# Substitutions in a minibinder against a tail terminator

The target is the tail terminator from Bacillales.

Target sequence: MDRELAVLIELVNEAYPELATVVNVDDWMAQRFQPPIAFLLTQGVREEGRSLTSYQVVSEAAIVLHYPKVDGIYQPLSVEPLRELLRQRQFSYQGKTSGLSIEIDSSTLRIWRDKKDRTEIAFQFTYNVAVQRAATNKISEFDVEGVRS

Starting binder: SKEEMEARRQKFLKGIIYKLIKGTKDIKANSKGVKEEDYQKLVSSLEAHAADPHVSYRAVFNNMDAYADFFNDVKERDQ

Co-folded model of the target and the binder:
Amino acid sequence: MDRELAVLIELVNEAYPELATVVNVDDWMAQRFQPPIAFLLTQGVREEGRSLTSYQVVSEAAIVLHYPKVDGIYQPLSVEPLRELLRQRQFSYQGKTSGLSIEIDSSTLRIWRDKKDRTEIAFQFTYNVAVQRAATNKISEFDVEGVRS
Amino acid sequence: SKEEMEARRQKFLKGIIYKLIKGTKDIKANSKGVKEEDYQKLVSSLEAHAADPHVSYRAVFNNMDAYADFFNDVKERDQ
């Protein structure tokens, strides 16, 4: 979970190098931030077995880009830096600090720009987790020790 | 399963709605600048969404926006 937020912060900061982030609801509700800012949410939705040694996590992300206001006028933040970054990386992203490699499901990517003061972005992403104490060598040890089937 | 995925999503989204309800009620209890009609409108929306079996991210963000407006309006009036 903490690694999920870290990789999303890295993604957003790579797309928008000087954009600050807010990563929990309580901080957002305190209203102590100044646009431009990104509000990030992530939440795991399921875990799926991949092999005896790994499972896949499917998570959802929401990113809200809050526009700054200059002389009473909202200055929209373009989604194109994010779209271009995702395209360049073929909808994969590897966080340098988090060490988490995620695959973004482009079919779930939704972008809403119907508000004057923000852009809302949502998508699903996946990553793999290694399982400790895998039993994948039992058949090989059987064969090495001379057991015949 | 799709049902388990939707249940996790709903728990998460309603958790945010519950925080917004608590925050709204806390502002009402601790501030002089609350307009009753604004308070009731926001609480009614939040409670309706808390009861909705299928809350969307968009509904949550709309309520967060309404919460921010309420918060800032009360803050300004409390001056």
């Amino acid at each position: 979970m903490d690694r999920e937020l870290a990789v999303l912060i890295e993604l957003v900061n790579e797309a928008y190098p000087e954009l600050a982030t807010v990563v929990n609801v309580d901080d957002w509700m305190a209203q102590r931030f100044q646009p431009p800012i990104a509000f990030l949410l992530t939440q795991g939705v399921r875990e799926e077995g991949r092999s005896l040694t790994s499972y896949q996590v499917v998570s959802e992300a929401a990113i809200v880009l809050h526009y700054p206001k200059v002389d009473g006028i909202y200055q929209p933040l373009s989604v194109e830096p994010l779209r271009e970054l995702l395209r360049q990386r073929q909808f994969s992203y590897q966080g340098k600090t988090s060490g988490l490699s995620i695959e973004i499901d482009s079919s779930t990517l939704r972008i809403w720009r119907d508000k004057k003061d923000r852009t809302e972005i949502a998508f699903q992403f996946t990553y793999n987790v290694a399982v400790q104490r895998a039993a994948t060598n039992k058949i090989s040890e059987f064969d090495v020790e001379g057991v015949r089937s | 399963s799709k049902e388990e995925m939707e249940a996790r999503r709903q728990k998460f989204l309603k958790g945010i709605i519950y925080k917004l309800i608590k925050g709204t009620k806390d502002i009402k209890a601790n501030s002089k600048g609350v307009k009753e009609e604004d308070y009731q409108k926001l609480v009614s929306s939040l409670e309706a969404h808390a009861a909705d079996p299928h809350v969307s991210y968009r509904a949550v963000f709309n309520n967060m926006d309404a919460y921010a407006d309420f918060f800032n309006d009360v803050k300004e009036r409390d001056q």

All structures and binding outcomes here are computed predictions, not measurements.

## Helix 3 against the target's loops and strands

Problem: Phe71, in binder helix 3, rests against target Gln31. Explain whether the Phe71→Lys variant gains or loses predicted affinity compared with its parent, the best design so far.

Solution: It loses a great deal, so the starting design remains the parent. The variant cannot be placed reliably on the target; perhaps a positive charge suits this site poorly.

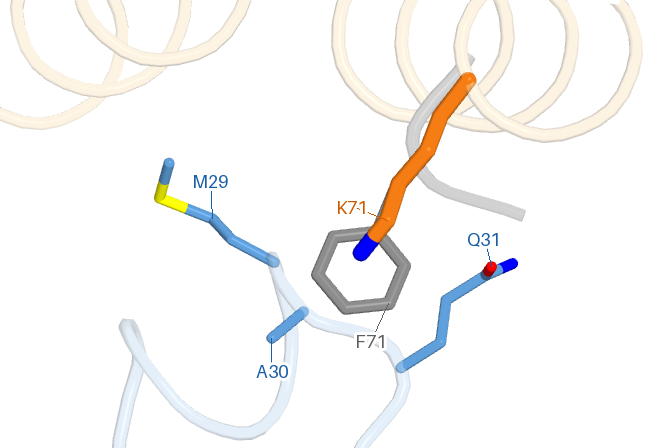
Phe71→Lys, with the old side chain gray, the new one orange, and target Met29, Ala30 and Gln31 blue. Only one of the repeated predictions is pictured each time, with dashes for its possible hydrogen bonds; the text counts only contacts that most of the models share.

Problem: Binder Tyr57 touches target Glu60 and Ala62, while Asp65 forms a salt bridge with target Arg118 but lies near like-charged Asp117. Is a variant with Tyr57→Phe and Asp65→His expected to bind worse?

Solution: No, better, and it becomes the parent. Phe57 additionally reaches target Leu41, Gln43 and Ala61. His65 touches target Val64 and hydrogen-bonds to Arg118 and Glu120. Broader packing and less repulsion may both help, but neither substitution is tested alone.

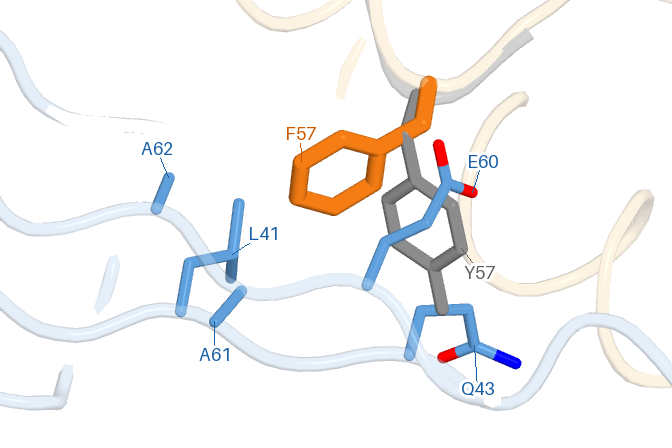
Tyr57→Phe near target Leu41, Gln43 and Glu60, with the old binder overlaid on the new pose.

Problem: Binder His65 now hydrogen-bonds to target Arg118 and Glu120. Does His65→Phe push predicted affinity up or down?

Solution: Down, so histidine stays. Phenylalanine still meets target Val64 and Glu120, but its ring has no nitrogens for hydrogen bonding, which probably explains the loss.

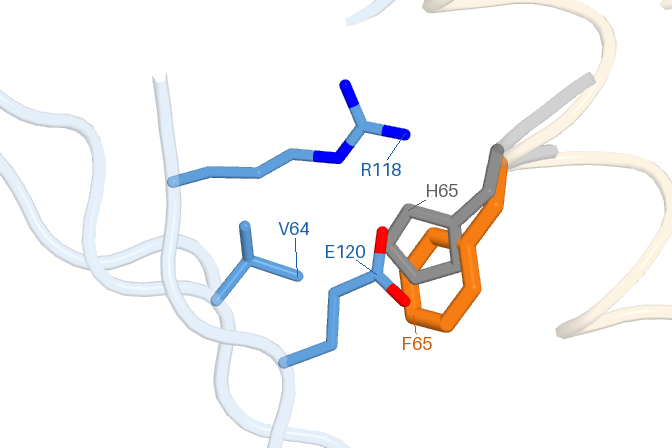
His65→Phe beside target Val64, Arg118 and Glu120.

## Early helix 1 and late helix 3

Problem: Glu4, in binder helix 1, has no lasting contact with the target. Does Glu4→Lys sacrifice predicted binding strength?

Solution: No, strength is roughly preserved, and the parent stays. Lysine finds no steady partner either, presumably why reversing the charge matters little.

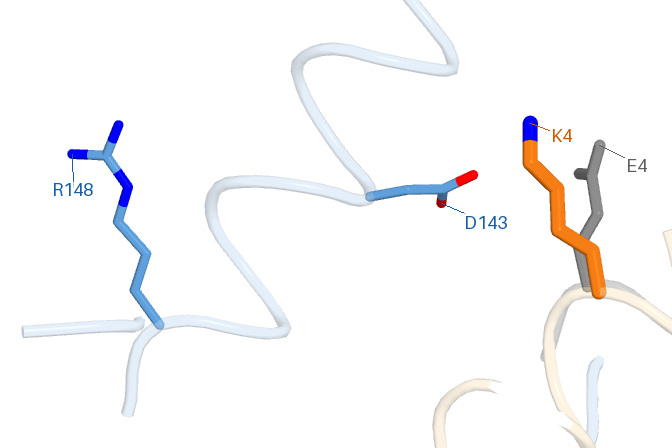
Glu4→Lys, with target Asp143 and Arg148.

Problem: Binder Asp69 forms salt bridges with target Lys115 and Arg118. Explain whether Asp69→Glu gains or loses modelled affinity.

Solution: It loses heavily and is dropped. Glu69 pairs only with Lys115, and binder His65 and Asn72 lose hydrogen bonds. With charge unchanged, the extra methylene probably disturbs a closely spaced polar network.

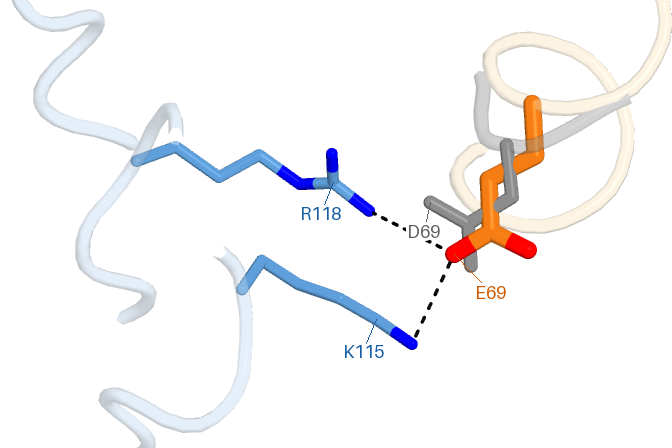
Asp69→Glu beside target Lys115 and Arg118.

Problem: Binder Asp69 has those same two bridges, and Phe71 lies against target Ala30 and Gln31. Is a variant combining Asp69→Glu with Phe71→Gln predicted to bind worse?

Solution: Yes, worse, and neither is kept. Glu69 holds both bridges here, and Gln71 hydrogen-bonds to target Gln31 and the Met29 backbone, but binder His65 and Asn72 each lose a hydrogen bond. The drop is milder than with Asp69→Glu alone, so glutamine may partly compensate.

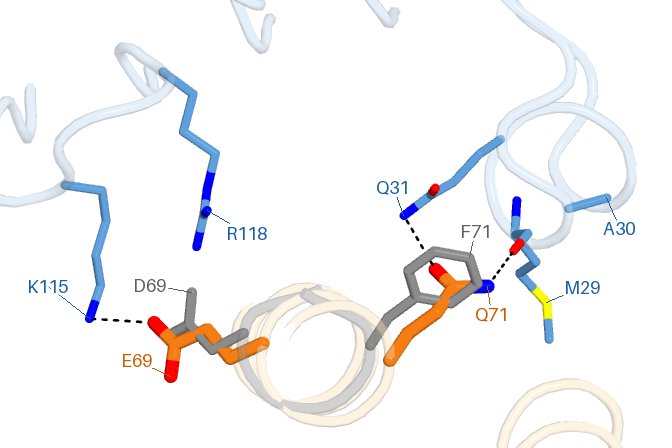
Phe71→Gln and Asp69→Glu with target Met29, Gln31, Lys115 and Arg118.

## Around target Trp28

Problem: Met64, in binder helix 3, nestles against target Trp28 and Phe39. In your opinion, does Met64→Tyr move predicted affinity up or down?

Solution: Neither direction, it seems, so methionine stays. Tyrosine touches target Trp28, His66 and Arg118 and hydrogen-bonds to the Trp28 backbone. Other contacts come and go, and the changes may simply balance.

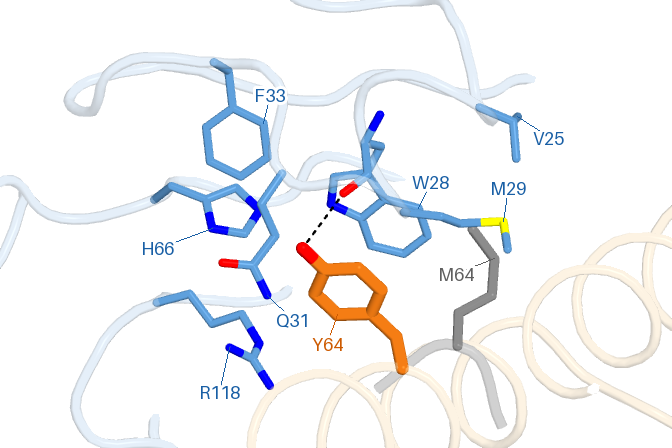
Met64→Tyr near target Trp28, His66 and Arg118.

Problem: Binder Met64 still spans target Trp28 and Phe39. Does Met64→Val sacrifice computed binding strength?

Solution: Yes, much of it, and the parent stands. Valine touches Trp28 but not Phe39. Since tyrosine is tolerated, the site seems to need more reach than a short, branched side chain offers.

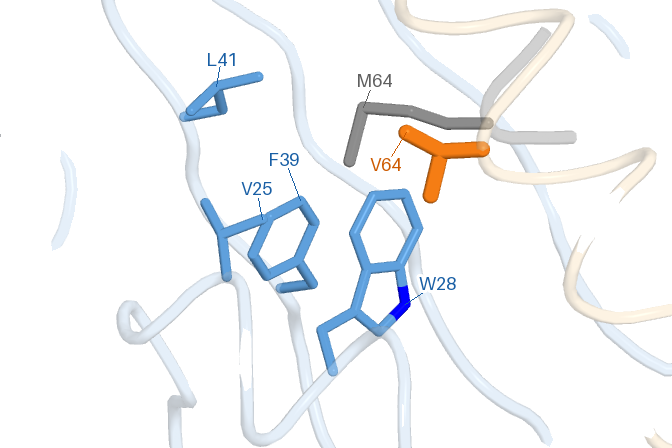
Met64→Val near target Val25, Trp28, Phe39 and Leu41.

Problem: Binder Ala68 also sits against target Trp28. Explain whether Ala68→Gly gains or loses predicted affinity.

Solution: It loses substantially, so alanine stays. Glycine only grazes Trp28, and binder His65 and Asn72 each give up a hydrogen bond. Removing the methyl group likely costs packing and loosens the helix.

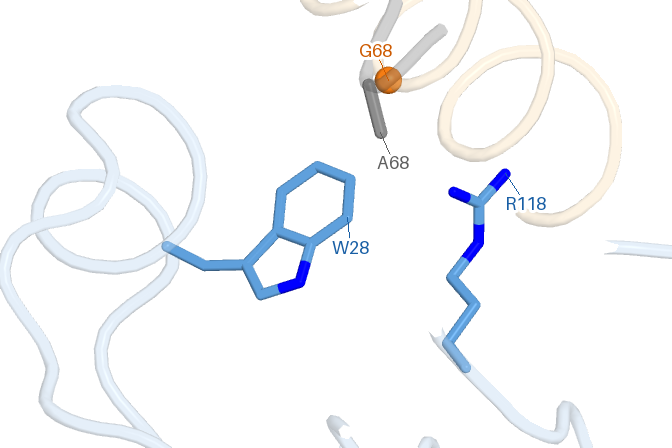
Ala68→Gly beside target Trp28 and Arg118.

## The strands around target Glu60

Problem: Binder Phe57 covers target Leu41, Gln43, Glu60, Ala61 and Ala62. Is the Phe57→Asn variant expected to bind worse?

Solution: No, better, and it becomes the parent. Asn57 touches Gln43 and hydrogen-bonds to Glu60. Binder Arg9 loses its salt bridge to Glu60, while Arg8 gains one to target Glu47. A small amide may suit this partly polar surface better than a nonpolar ring.

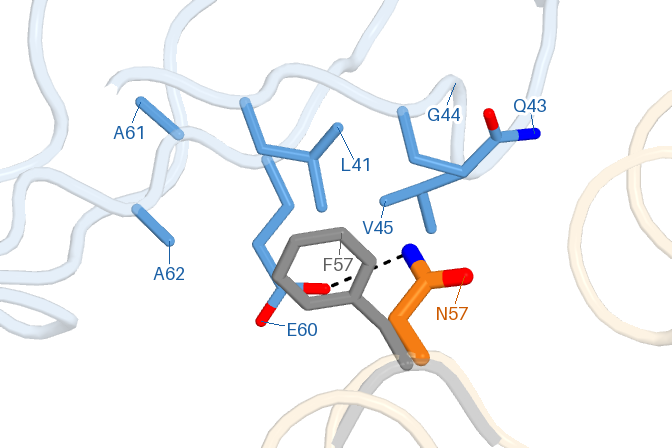
Phe57→Asn near target Leu41, Gln43 and Glu60.

Problem: Binder Arg9 touches target Gln43, and Phe61 lies on target Leu41 and Ala62. Do Arg9→Lys and Phe61→Val together push modelled affinity up or down?

Solution: Far down, and both are discarded. Lys9 pairs with target Glu60, but Val61 scarcely reaches the strands, and binder His65 loses hydrogen bonds. The space left by the ring is a plausible cause, though this variant cannot separate the substitutions.

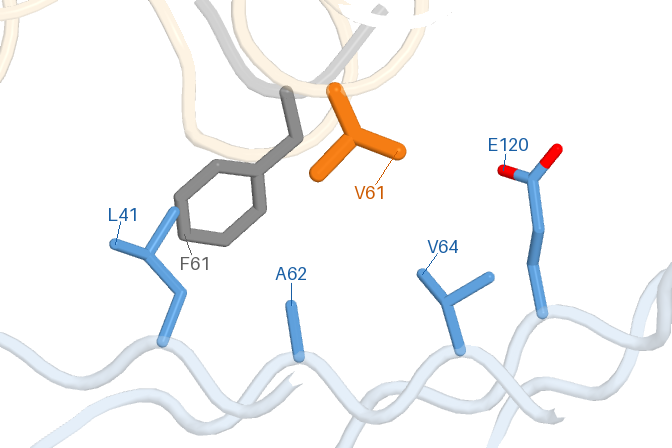
Phe61→Val facing target Leu41, Ala62, Val64 and Glu120.

Problem: Binder Asn57 contacts target Gln43 and Glu60, with Phe61 on target Leu41 and Ala62. Does combining Asn57→Thr and Phe61→Lys sacrifice predicted strength?

Solution: No, it is about the same, and the parent stays. Thr57 keeps a hydrogen bond to Glu60, while Lys61 touches Ala62 and forms a salt bridge with target Glu120. Lysine's length and charge may make up for the missing ring.

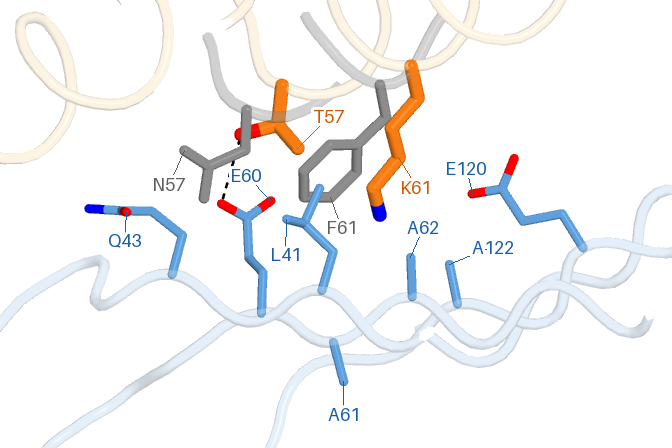
Phe61→Lys and Asn57→Thr with target Glu60, Ala62 and Glu120.

## Along helices 1 and 3

Problem: Binder Lys19 lies along target Met29 and forms a salt bridge with Asp26, while Asn57 hydrogen-bonds to target Glu60. Explain whether Lys19→Val with Asn57→His gains or loses predicted affinity.

Solution: It loses severely and is set aside. No dependable bound structure emerges, so contacts cannot explain the result. Valine cannot form the salt bridge, but histidine may also contribute.

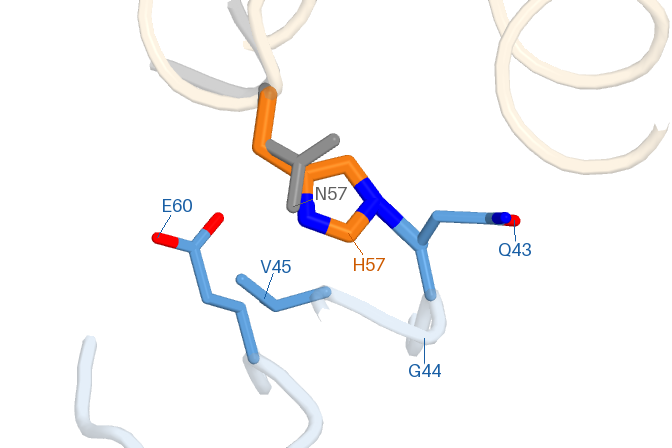
Asn57→His near target Gln43 and Glu60.

Problem: Binder Lys19 pairs with target Asp26, and Met64 touches target Trp28, Phe39 and Leu41. Is a variant with Lys19→Tyr and Met64→Leu predicted to bind worse?

Solution: Yes, far worse, leaving the parent in place. The variant's position on the target is uncertain. The lost charge, leucine's branched shape, or both could be responsible.

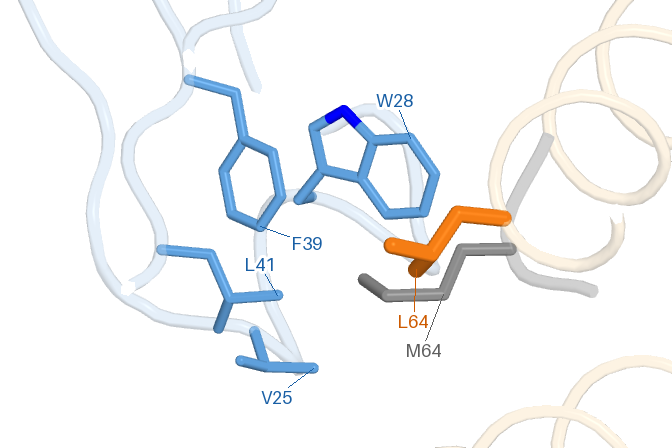
Met64→Leu near target Trp28, Phe39 and Leu41.

Problem: Binder Arg9 leans on target Gln43. Which way would you expect Arg9→Glu to move affinity?

Solution: Neither way, by prediction, and arginine stays. Glu9 touches target Gln43 and Gly44. Arg9 has no salt bridge to the target in this parent, which may be why its charge is dispensable.

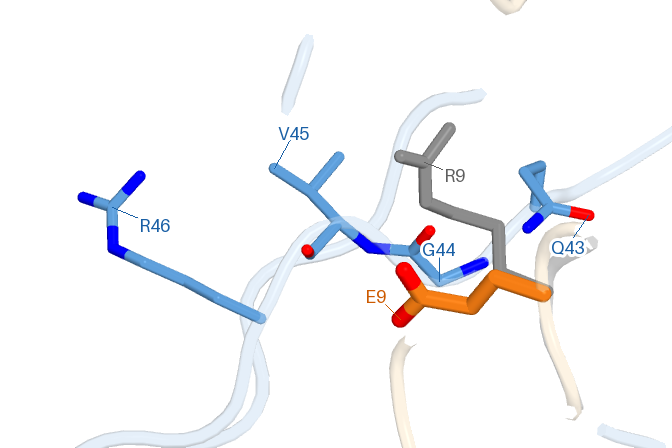
Arg9→Glu beside target Gln43 and Gly44.

Problem: Binder Arg9 meets target Gln43, and Lys19 meets target Asp26 and Met29. Do Arg9→Gln and Lys19→Glu sacrifice computed binding strength?

Solution: Yes, greatly, and neither is kept. There is no trustworthy model of the complex. Because position 9 tolerates glutamate, suspicion falls on Glu19, which could repel Asp26, though it is not tested alone.

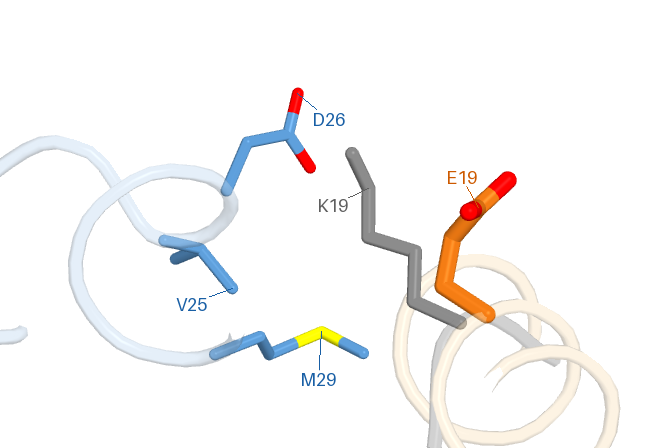
Lys19→Glu near target Val25, Asp26 and Met29.

Problem: Binder Arg9 touches target Gln43, while Arg58 rests on target Trp112 and pairs with Glu120. Explain whether Arg9→Val with Arg58→Asp gains or loses modelled affinity.

Solution: It loses affinity, so the parent stays. Val9 touches target Gln43 and Gly44. Asp58 finds target Arg110 but sits near Glu60, which loses its hydrogen bond to binder Asn57. An acid probably fits poorly among these glutamates, although valine's share is unknown.

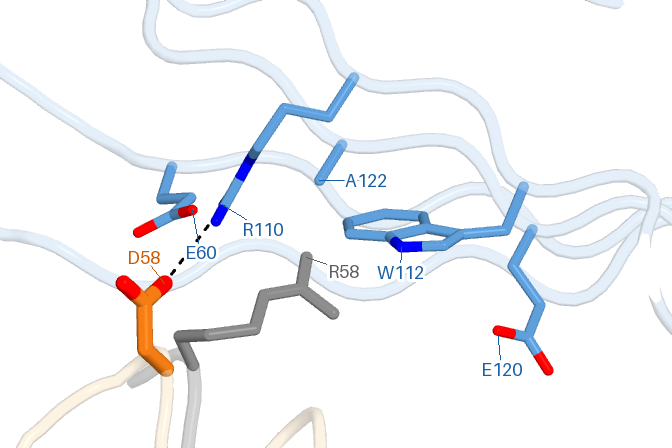
Arg58→Asp among target Glu60, Arg110, Trp112 and Glu120.

Problem: Binder Glu3 has no stable target partner, and Lys75 only brushes target Gln31. Is a variant with Glu3→Ile and Lys75→Gln expected to bind worse?

Solution: No, about equally, and the parent is retained. Ile3 stays unengaged and Gln75 just skims Gln31, suggesting that both positions are peripheral.

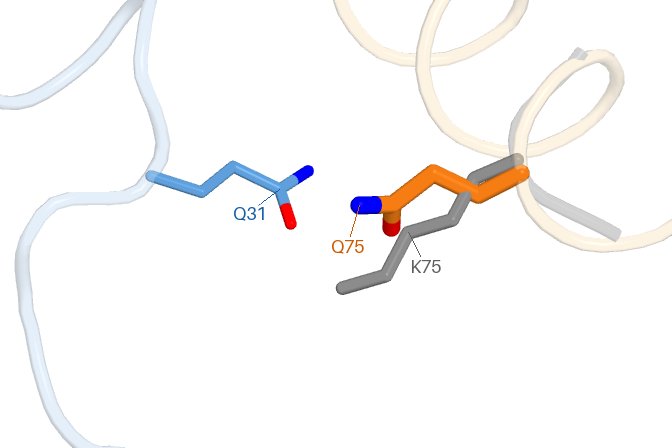
Lys75→Gln near target Gln31.

## The whole interface

The best design overall carries Tyr57→Asn and Asp65→His and is predicted to bind far better than the start, with a confidently modelled interface.

Final binder: SKEEMEARRQKFLKGIIYKLIKGTKDIKANSKGVKEEDYQKLVSSLEAHAADPHVSNRAVFNNMHAYADFFNDVKERDQ

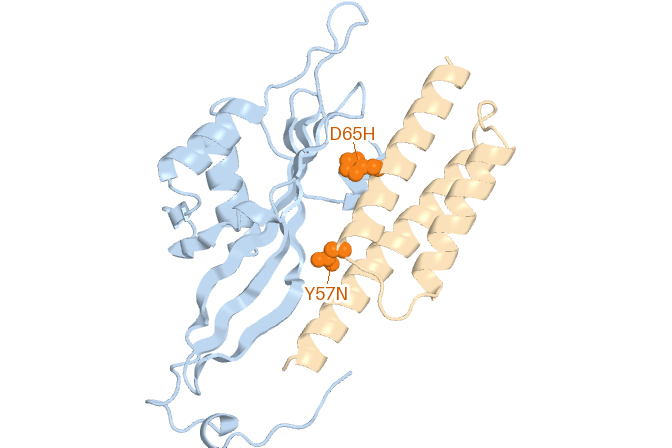
The final complex, with the target pale blue, the binder pale orange and the side chains that differ from the start as orange spheres.

The predictions favor a helix 3 that combines nonpolar packing with well-spaced polar groups. Around target Trp28, they prefer a long side chain at binder position 64, methionine or tyrosine, and alanine's methyl at 68. Binder Phe61 covers target Leu41 and Ala62, though lysine serves alongside Thr57, and binder Phe71 covers target Ala30 and Gln31.

The favored polar residues are Asn57 facing target Glu60, His65 facing target Arg118 and Glu120, and Asp69 facing target Lys115 and Arg118. Paired substitutions also suggest keeping positive charges at binder positions 19 and 58, opposite target Asp26 and Glu120 respectively.

Binder positions 3, 4, 9 and 75 appear tolerant. The predictions argue against valine at 64 and probably 61, phenylalanine at 65, glycine at 68, glutamate at 69 and lysine at 71.